The target is an orphan protein from Shewanella: MNEQQMQLTLLARLEPGCLGPDGLSHIAAFCALAQRSVQALAPGVCQWRLEPRLDKTLPELEFSIANRQLSREQADRYLELFDLEIDSLEERFHTKIAQLINQFLARQG

The starting binder is a nanobody, numbered sequentially along its chain: EVQLVESGGGVVQPGGSLRLSCVASRIGYRLEMVAWYRQTPGNQRDWLATIDTGGNTIYADSVKGRFTVSRDNAKNTVYLQMNSLRPEDTALYYCRDVLKDYWGQGTLVTVSS

Backbone model:
């Protein structure tokens, strides 16, 4: 029998300003570190990708499975299979990002 | 609106096998991510397995090793192969196009002596 775990990719874009007035010079490195930390959110079900939000016309959050772009509603339907909800998952994500931002700011001190 | 259509249900003895099929009612509609569910009276639908367009699969623990989901994209059909059937597998079986939220009406599987 052949079984393969498929994953929902969440591409989150972070505003450089969240890291203070010098945020632009730090945001790429911050995203790389934060991306590793947030993979613990729904492991095996979600794959998180983080990048700087340098173009404000781009959305803060995009969803895909196997390179097929999904709406938020479609992503939520996929998450239902695992007893997850997109709103709750996003809240956990933002809480974790806020913690990492605070740690970053404390180190810049 | 698209209806999915399940077929292949029937009566089988314990230990037997059945293969269910899932097709779309609308000519030209291509099945995407398809999941199989089952339901007994008075209970919610239980998810069993899902297959995406590329053939990647996931299974509920309750059926892993006994059920196999597959697809033939040339025929626009998704299958559920059920082996080593038990009386507890008796249920109405549904397929669903997960992302579009299209369902079938179900096909009955009865496992009894």
């Amino acid at each position: 029998m052949n079984e393969q775990q498929m994953q929902l990719t969440l591409l989150a874009r972070l505003e450089p300003g969240c890291l203070g007035p010098d945020g632009l010079s730090h945001i790429a490195a911050f995203c790389a570190l934060a991306q590793r930390s947030v993979q613990a959110l729904a492991p095996g079900v979600c794959q998180w990708r983080l990048e700087p939000r340098l173009d404000k016309t781009l959305p803060e959050l995009e969803f895909s499975i196997a390179n097929r772009q999904l709406s938020r509603e479609q992503a939520d339907r996929y998450l239902e299979l695992f007893d997850l909800e997109i709103d709750s998952l996003e809240e956990r994500f933002h809480t974790k990002i806020a913690q990492l931002i605070n740690q970053f700011l404390a180190r810049q001190g | 609106e698209v209806q999915l259509v399940e077929s292949g249900g029937g009566v089988v003895q314990p230990g037997g096998s059945l293969r269910l099929s899932c097709v779309a009612s609308r000519i030209g509609y291509r099945l995407e991510m398809v999941a199989w569910y089952r339901q007994t009276p008075g209970n919610q639908r239980d998810w069993l397995a899902t297959i995406d367009t590329g053939g990647n699969t996931i299974y509920a623990d309750s059926v892993k090793g006994r059920f196999t989901v597959s697809r033939d994209n040339a025929k626009n059909t998704v299958y559920l192969q059920m082996n080593s059937l038990r009386p507890e597998d008796t249920a109405l079986y549904y397929c669903r196009d997960v992302l579009k939220d299209y369902w079938g009406q179900g096909t009955l599987v009865t496992v009894s002596s």

Every structure and outcome here is a computed estimate, and none has been measured.

Q: The binder's Glu32 (CDR1) salt-bridges target Arg68, Asp52 and Asn56 (CDR2) contact target Met6, and Lys100 (CDR3) sits near Arg68's like charge. Would aspartate, methionine, aspartate and methionine in their respective places outcompete the starting design?

A: Yes, plausibly, and this becomes the incumbent. The pose shifts, with Asp32 keeping the bridge, Met52 meeting target Met6 and Tyr78, and Asp56 meeting Met1 and Met6. Added hydrophobic contact and relief from repulsion may both help.

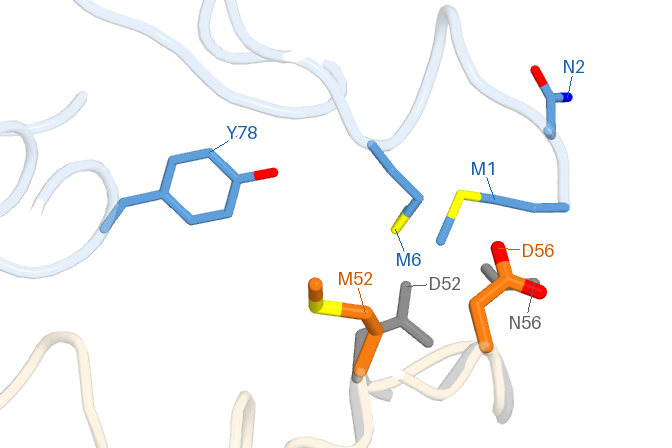
Substitutions at 52 and 56 near target Met6 and Tyr78, with old side chains gray, new ones orange and target residues blue. The close-ups each come from a single predicted structure, whose polar contacts are dashed; the discussion ignores those that don't recur across predictions.

Q: Asp32 pairs with target Arg68, and Val98 (CDR3) leans on target Arg77. What happens to binding with glutamate in place of Asp32 and leucine in place of Val98?

A: It likely stays put, and the incumbent remains. Glu32 keeps the bridge, while Leu98 hydrogen-bonds to Arg77 through its backbone. Small gains and losses nearby may cancel.

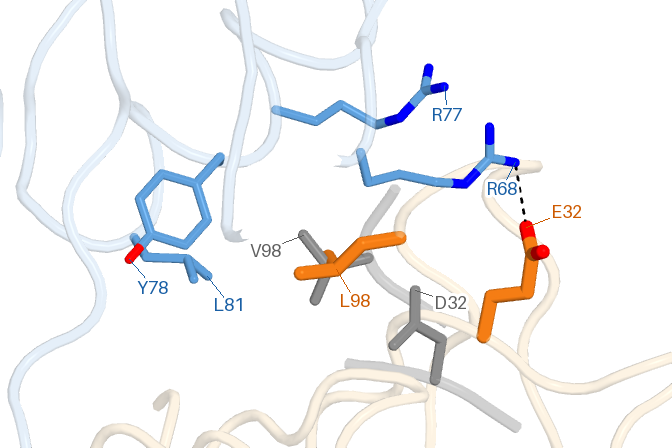
Glu32 and Leu98 with target Arg68 and Arg77.

Q: Asp32 bridges target Arg68, Ile58 (CDR2) touches target Phe82, and in CDR3 Arg96 bridges target Glu80 while Asp101 rests on target Arg77. Is a design with glycine at 32, leucine at 58 and 96, and glutamate at 101 predicted to bind better?

A: No, far worse. No reliable pose emerges, perhaps because the charges pairing with Arg68 and Glu80 are gone.

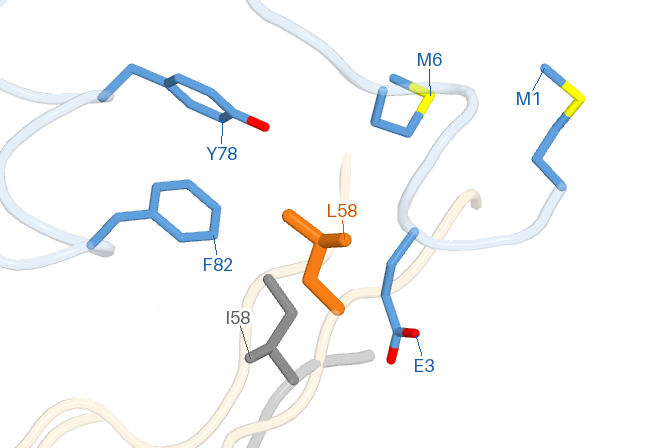
Leucine in place of Ile58, near target Tyr78 and Phe82.

Q: Met33 (CDR1) lies against target Tyr78. How would valine in its place change the interaction?

A: It likely wouldn't, so methionine stays. The shorter valine makes no lasting target contact, suggesting that this packing contributes little.

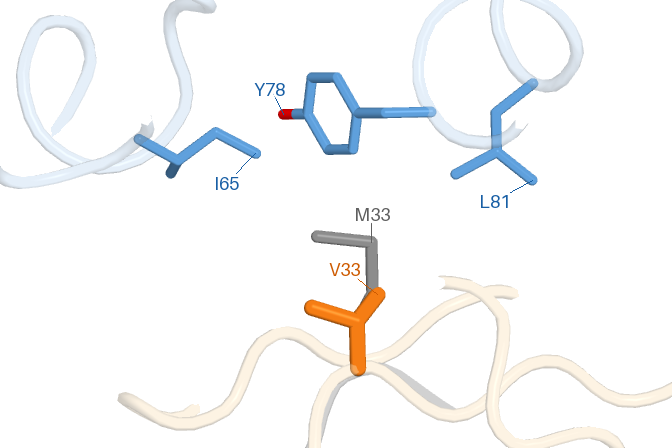
Valine in place of Met33, with target Ile65 and Tyr78.

Q: Thr50 (CDR2) only grazes target Leu81. How would tyrosine in its place change engagement?

A: It is predicted to weaken it. Tyr50 reaches target Met6, Leu81 and Phe82 and hydrogen-bonds to Tyr78, so the contacts don't explain the loss. Burying a hydroxyl among hydrophobic residues may be costly.

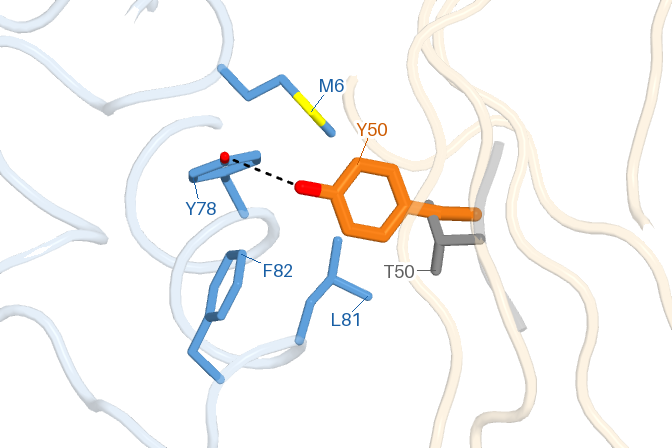
Tyrosine in place of Thr50, among target Met6, Tyr78, Leu81 and Phe82.

Q: Asp32 pairs with target Arg68, and Asp101 touches target Arg77. Would glutamine in place of Asp32 and threonine in place of Asp101 outcompete the incumbent?

A: No, this design would plausibly lose heavily. The model cannot place it with confidence, possibly because both acids facing arginines are removed.

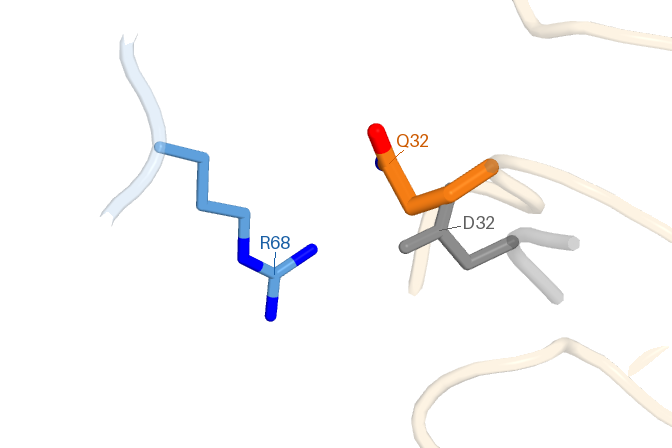
Glutamine in place of Asp32, with target Arg68.

Q: Asp32 bridges target Arg68, while Met52, Asp56 and Ile58 together cover target Met1, Met6, Tyr78 and Phe82. What happens to binding with serine, lysine, phenylalanine and leucine in their respective places?

A: It likely falls sharply, with no trustworthy pose. Losing the acid at 32 and putting a charge against Met6 are both suspects.

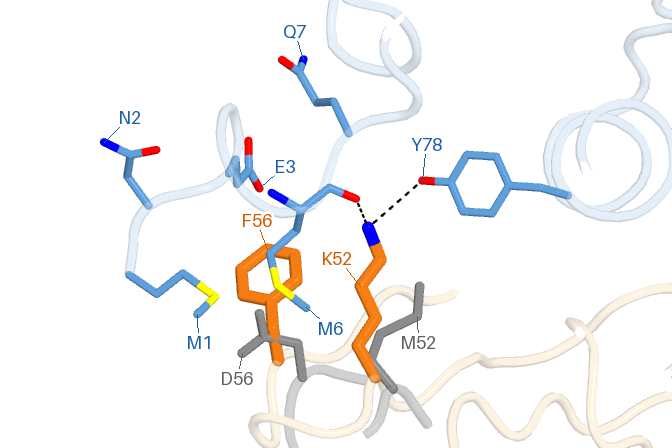
Lys52 and Phe56 near target Met1, Met6 and Tyr78.

Q: Val98 and Asp101 rest on target Arg77, and Met100 brushes target Gln74 and Arg77. Is a design with leucine at 98, glutamate at 100 and asparagine at 101 predicted to bind better?

A: Yes, and it becomes the incumbent. Leu98 adds a backbone hydrogen bond to Arg77 and reaches target Tyr78 and Leu81. Glu100 hydrogen-bonds to Gln74, and Asn101 stays on Arg77. A closer fit to this helix may explain the shared gain.

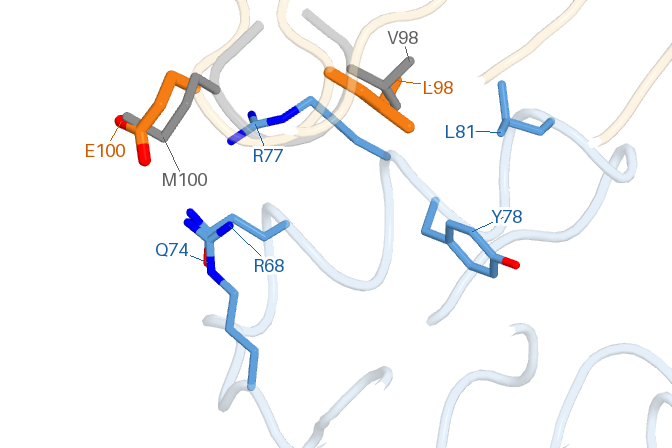
Leu98 and Glu100 with target Gln74, Arg77, Tyr78 and Leu81.

Q: Met52 contacts target Met6 and Tyr78. How would isoleucine in its place change the interaction?

A: It is expected to strengthen it, so Ile52 is carried forward. It keeps Met6 and trades Tyr78 for target Ile65, while the binder's Leu98 loses some packing. A stiffer, branched hydrophobic side chain may fit here better.

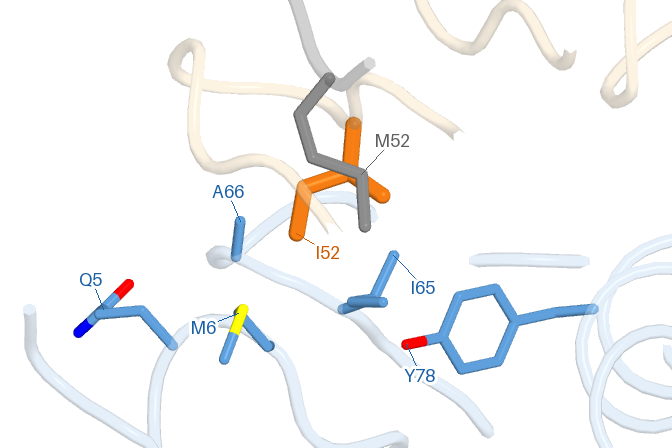
Isoleucine in place of Met52, near target Met6 and Ile65.

Q: Asp32 bridges target Arg68, Ile52 and Ile58 share target Met6, and Leu99 (CDR3) contacts target Arg68, Gln74 and Arg77. How would glutamate, alanine, glutamine and tyrosine in their respective places change engagement?

A: It is predicted to weaken greatly, leaving no dependable pose. Glu32 was tolerated earlier, so suspicion falls on the thinner hydrophobic cover at 52 and 58, or on the bulkier Tyr99.

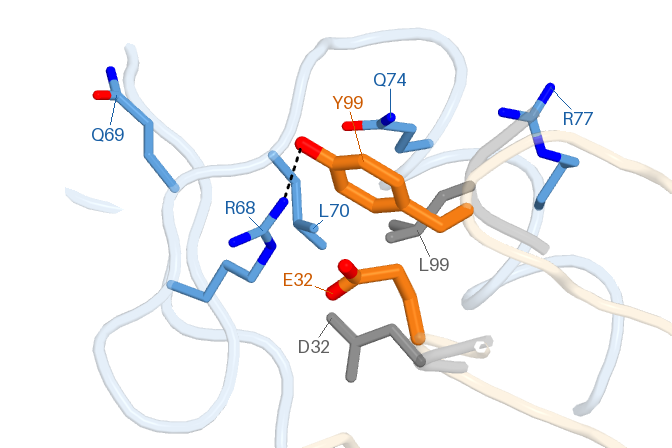
Glu32 and Tyr99 near target Arg68, Leu70 and Gln74.

Q: Glu100 now only skims target Gln74 and Arg77, while Asn101 touches Arg77. Would lysine in place of Glu100 and aspartate in place of Asn101 outcompete the incumbent?

A: No, it would plausibly lose. Asp101 stays on Arg77, but Lys100 finds no steady partner, and the binder's Arg96 loses its bridge to target Glu80. Lysine may be unwelcome near the target's arginines.

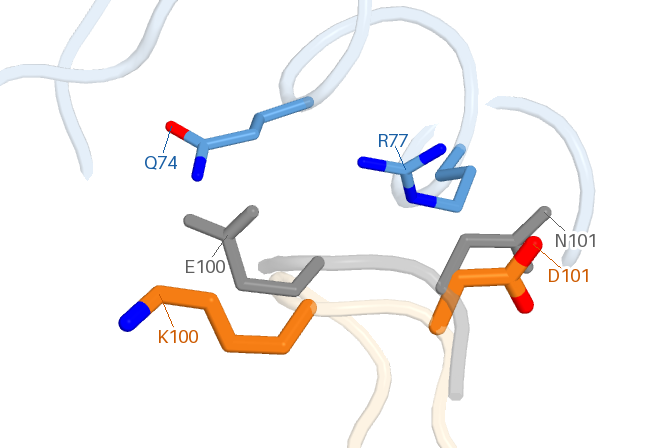
Lys100 and Asp101 with target Gln74 and Arg77.

Q: Asp32 bridges target Arg68, Asp56 touches target Met6, Ile58 spans target Met6, Tyr78 and Phe82, and Leu98's backbone bonds to target Arg77. What happens to binding with glutamate at 32, asparagine at 56 and valine at 58 and 98?

A: It likely drops steeply. The bridge and backbone bond survive, but Val58 misses Tyr78, and the binder's Ile52 leaves target Ile65. Smaller side chains may pack more loosely, though these modest changes hardly explain so large a loss.

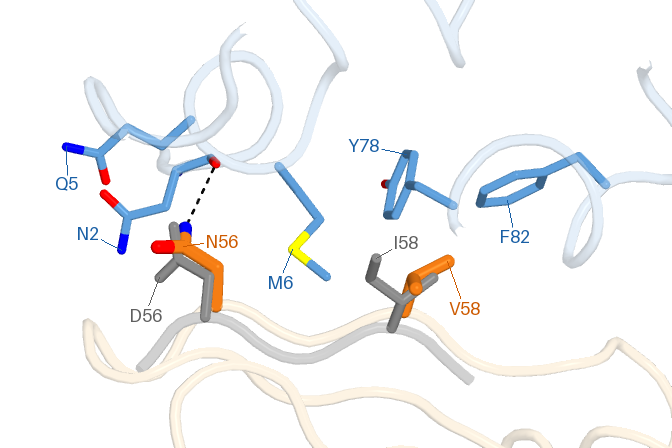
Asn56 and Val58 near target Gln5, Met6, Tyr78 and Phe82.

Q: Thr50 touches target Leu81, and Thr57 (CDR2) grazes target Met1 and Met6. Is a design with phenylalanine in place of Thr50 and serine in place of Thr57 predicted to bind better?

A: Yes, and it becomes the incumbent. Phe50 nestles against target Met6, Tyr78 and Leu81, while Ser57 holds no steady contact. The binder's Ile52 now touches target Arg68, and Thr53's backbone hydrogen-bonds to it. A ring without tyrosine's hydroxyl may suit this patch, although Ser57 could contribute.

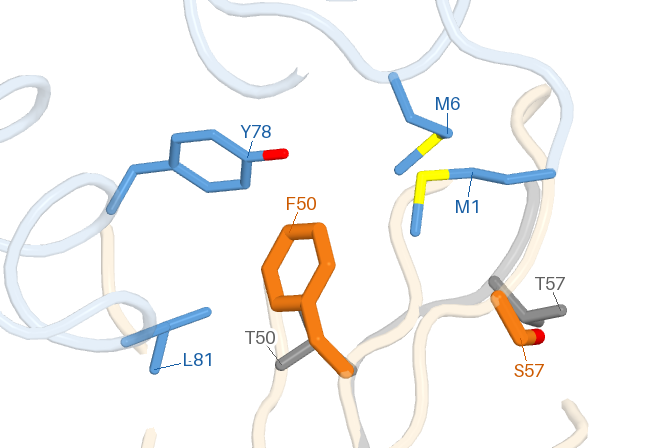
Phe50 and Ser57 with target Met1, Met6, Tyr78 and Leu81.

Q: Ile52 touches target Met6, Ala66 and Arg68, and Leu98 contacts target Arg77 and Leu81. How would aspartate in place of Ile52 and valine in place of Leu98 change the interaction?

A: It would likely weaken it severely. Asp52 keeps only Met6, Val98 falls short of Leu81, and backbone bonds to target Arg68 and Gln74 disappear. Lost hydrophobic contact at either position could be responsible.

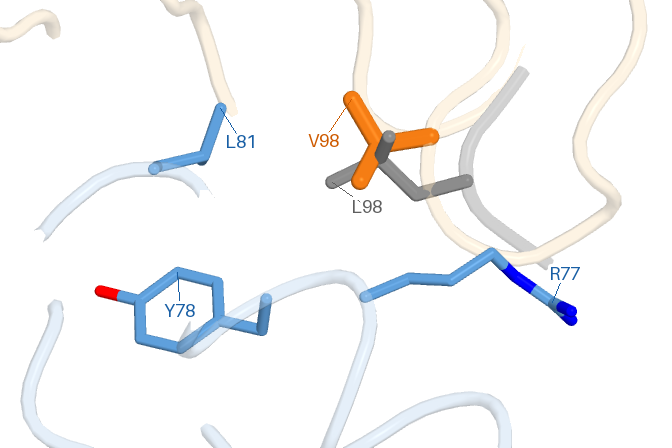
Valine in place of Leu98, with target Arg77 and Leu81.

Q: Met33 now touches target Ile65 and Leu70, Asp56 touches target Met6, and Glu100 brushes target Gln74 and Arg77. How would aspartate at 33 and 100, with tyrosine at 56, change engagement?

A: It is predicted to weaken greatly. Asp33 bridges target Arg68, Tyr56 hydrogen-bonds to target Gln5, and Asp100 stays peripheral, but the binder's Ile52 and Thr53 lose Arg68. The extra acid may draw that arginine out of position.

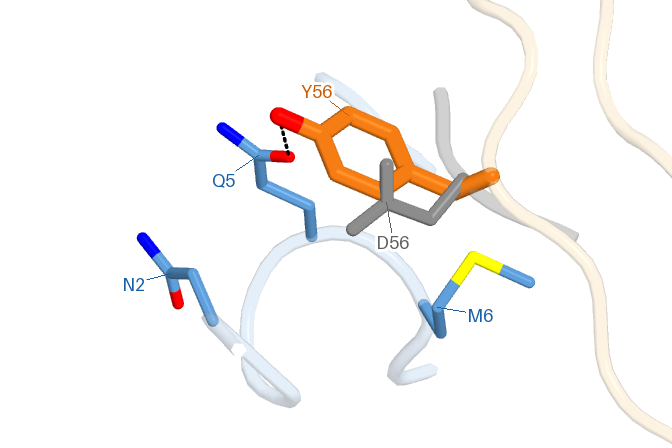
Tyrosine in place of Asp56, near target Gln5 and Met6.

Q: Asp56 rests on target Met6, while Leu99 lies against target Gln74 and bonds through its backbone to Gln74 and Arg77. Would asparagine in place of Asp56 and phenylalanine in place of Leu99 outcompete the incumbent?

A: No, plausibly it would lose. Asn56 hydrogen-bonds to target Gln5, and Phe99 adds target Arg68 and Leu70. The binder's Ile52 and Thr53 again lose Arg68, which the ring may displace.

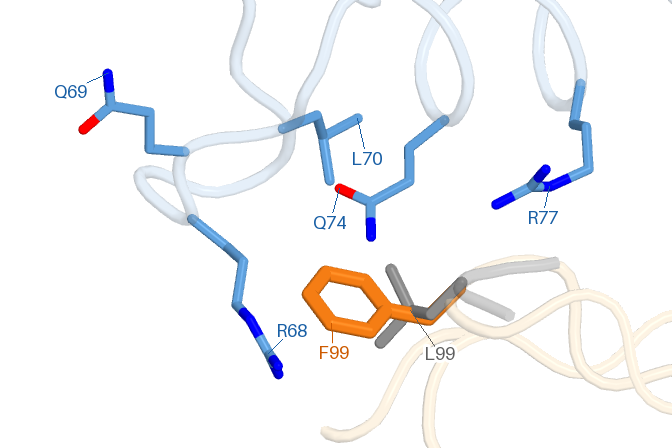
Phenylalanine in place of Leu99, among target Arg68, Leu70 and Gln74.

Q: Asp32 forms a salt bridge with target Arg68. What happens to binding with tyrosine in its place?

A: It likely goes down. Tyr32 lies against Arg68 but cannot pair with its charge, and the binder's Ile52 and Thr53 lose hold of it too. This lone substitution suggests that the acid anchors the arginine.

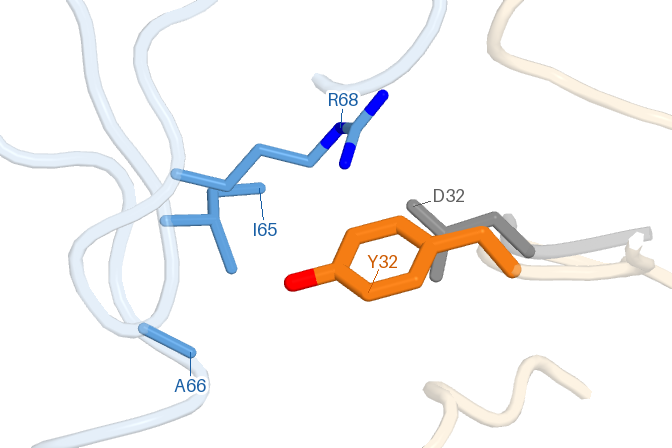
Tyrosine in place of Asp32, with target Ile65, Ala66 and Arg68.

The best design is the one that introduced Phe50 and Ser57. It also carries Asp32, Ile52, Asp56, Leu98, Glu100 and Asn101, and is predicted to bind far better than the start: EVQLVESGGGVVQPGGSLRLSCVASRIGYRLDMVAWYRQTPGNQRDWLAFIITGGDSIYADSVKGRFTVSRDNAKNTVYLQMNSLRPEDTALYYCRDLLENYWGQGTLVTVSS

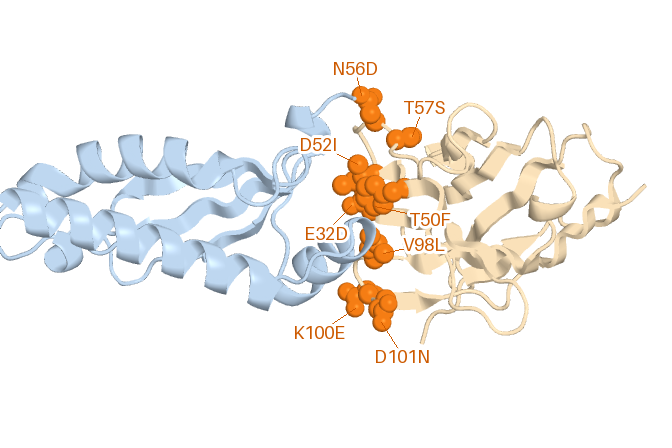
The final complex, with the target pale blue, the binder pale orange and substituted side chains as orange spheres.

The predictions favor an acid at binder position 32 to pair with target Arg68, supported by the binder's Ile52 and Thr53 backbone. They favor hydrophobic side chains over the target's Met6, Tyr78, Leu81 and Phe82, supplied by Phe50, Ile52, Ile58 and the never-varied framework Trp47. In CDR3 they favor leucines at 98 and 99, whose backbones bond to target Arg77 and Gln74, with Arg96 bridging target Glu80.

They disfavor neutral residues at 32 and tyrosine at 50. Less certainly, since these came with other substitutions, they disfavor charge at 52, aspartate at 33, smaller or polar residues at 58, rings at 99 and lysine at 100. Extra contacts alone do not improve predicted binding, especially when they loosen the hold on target Arg68.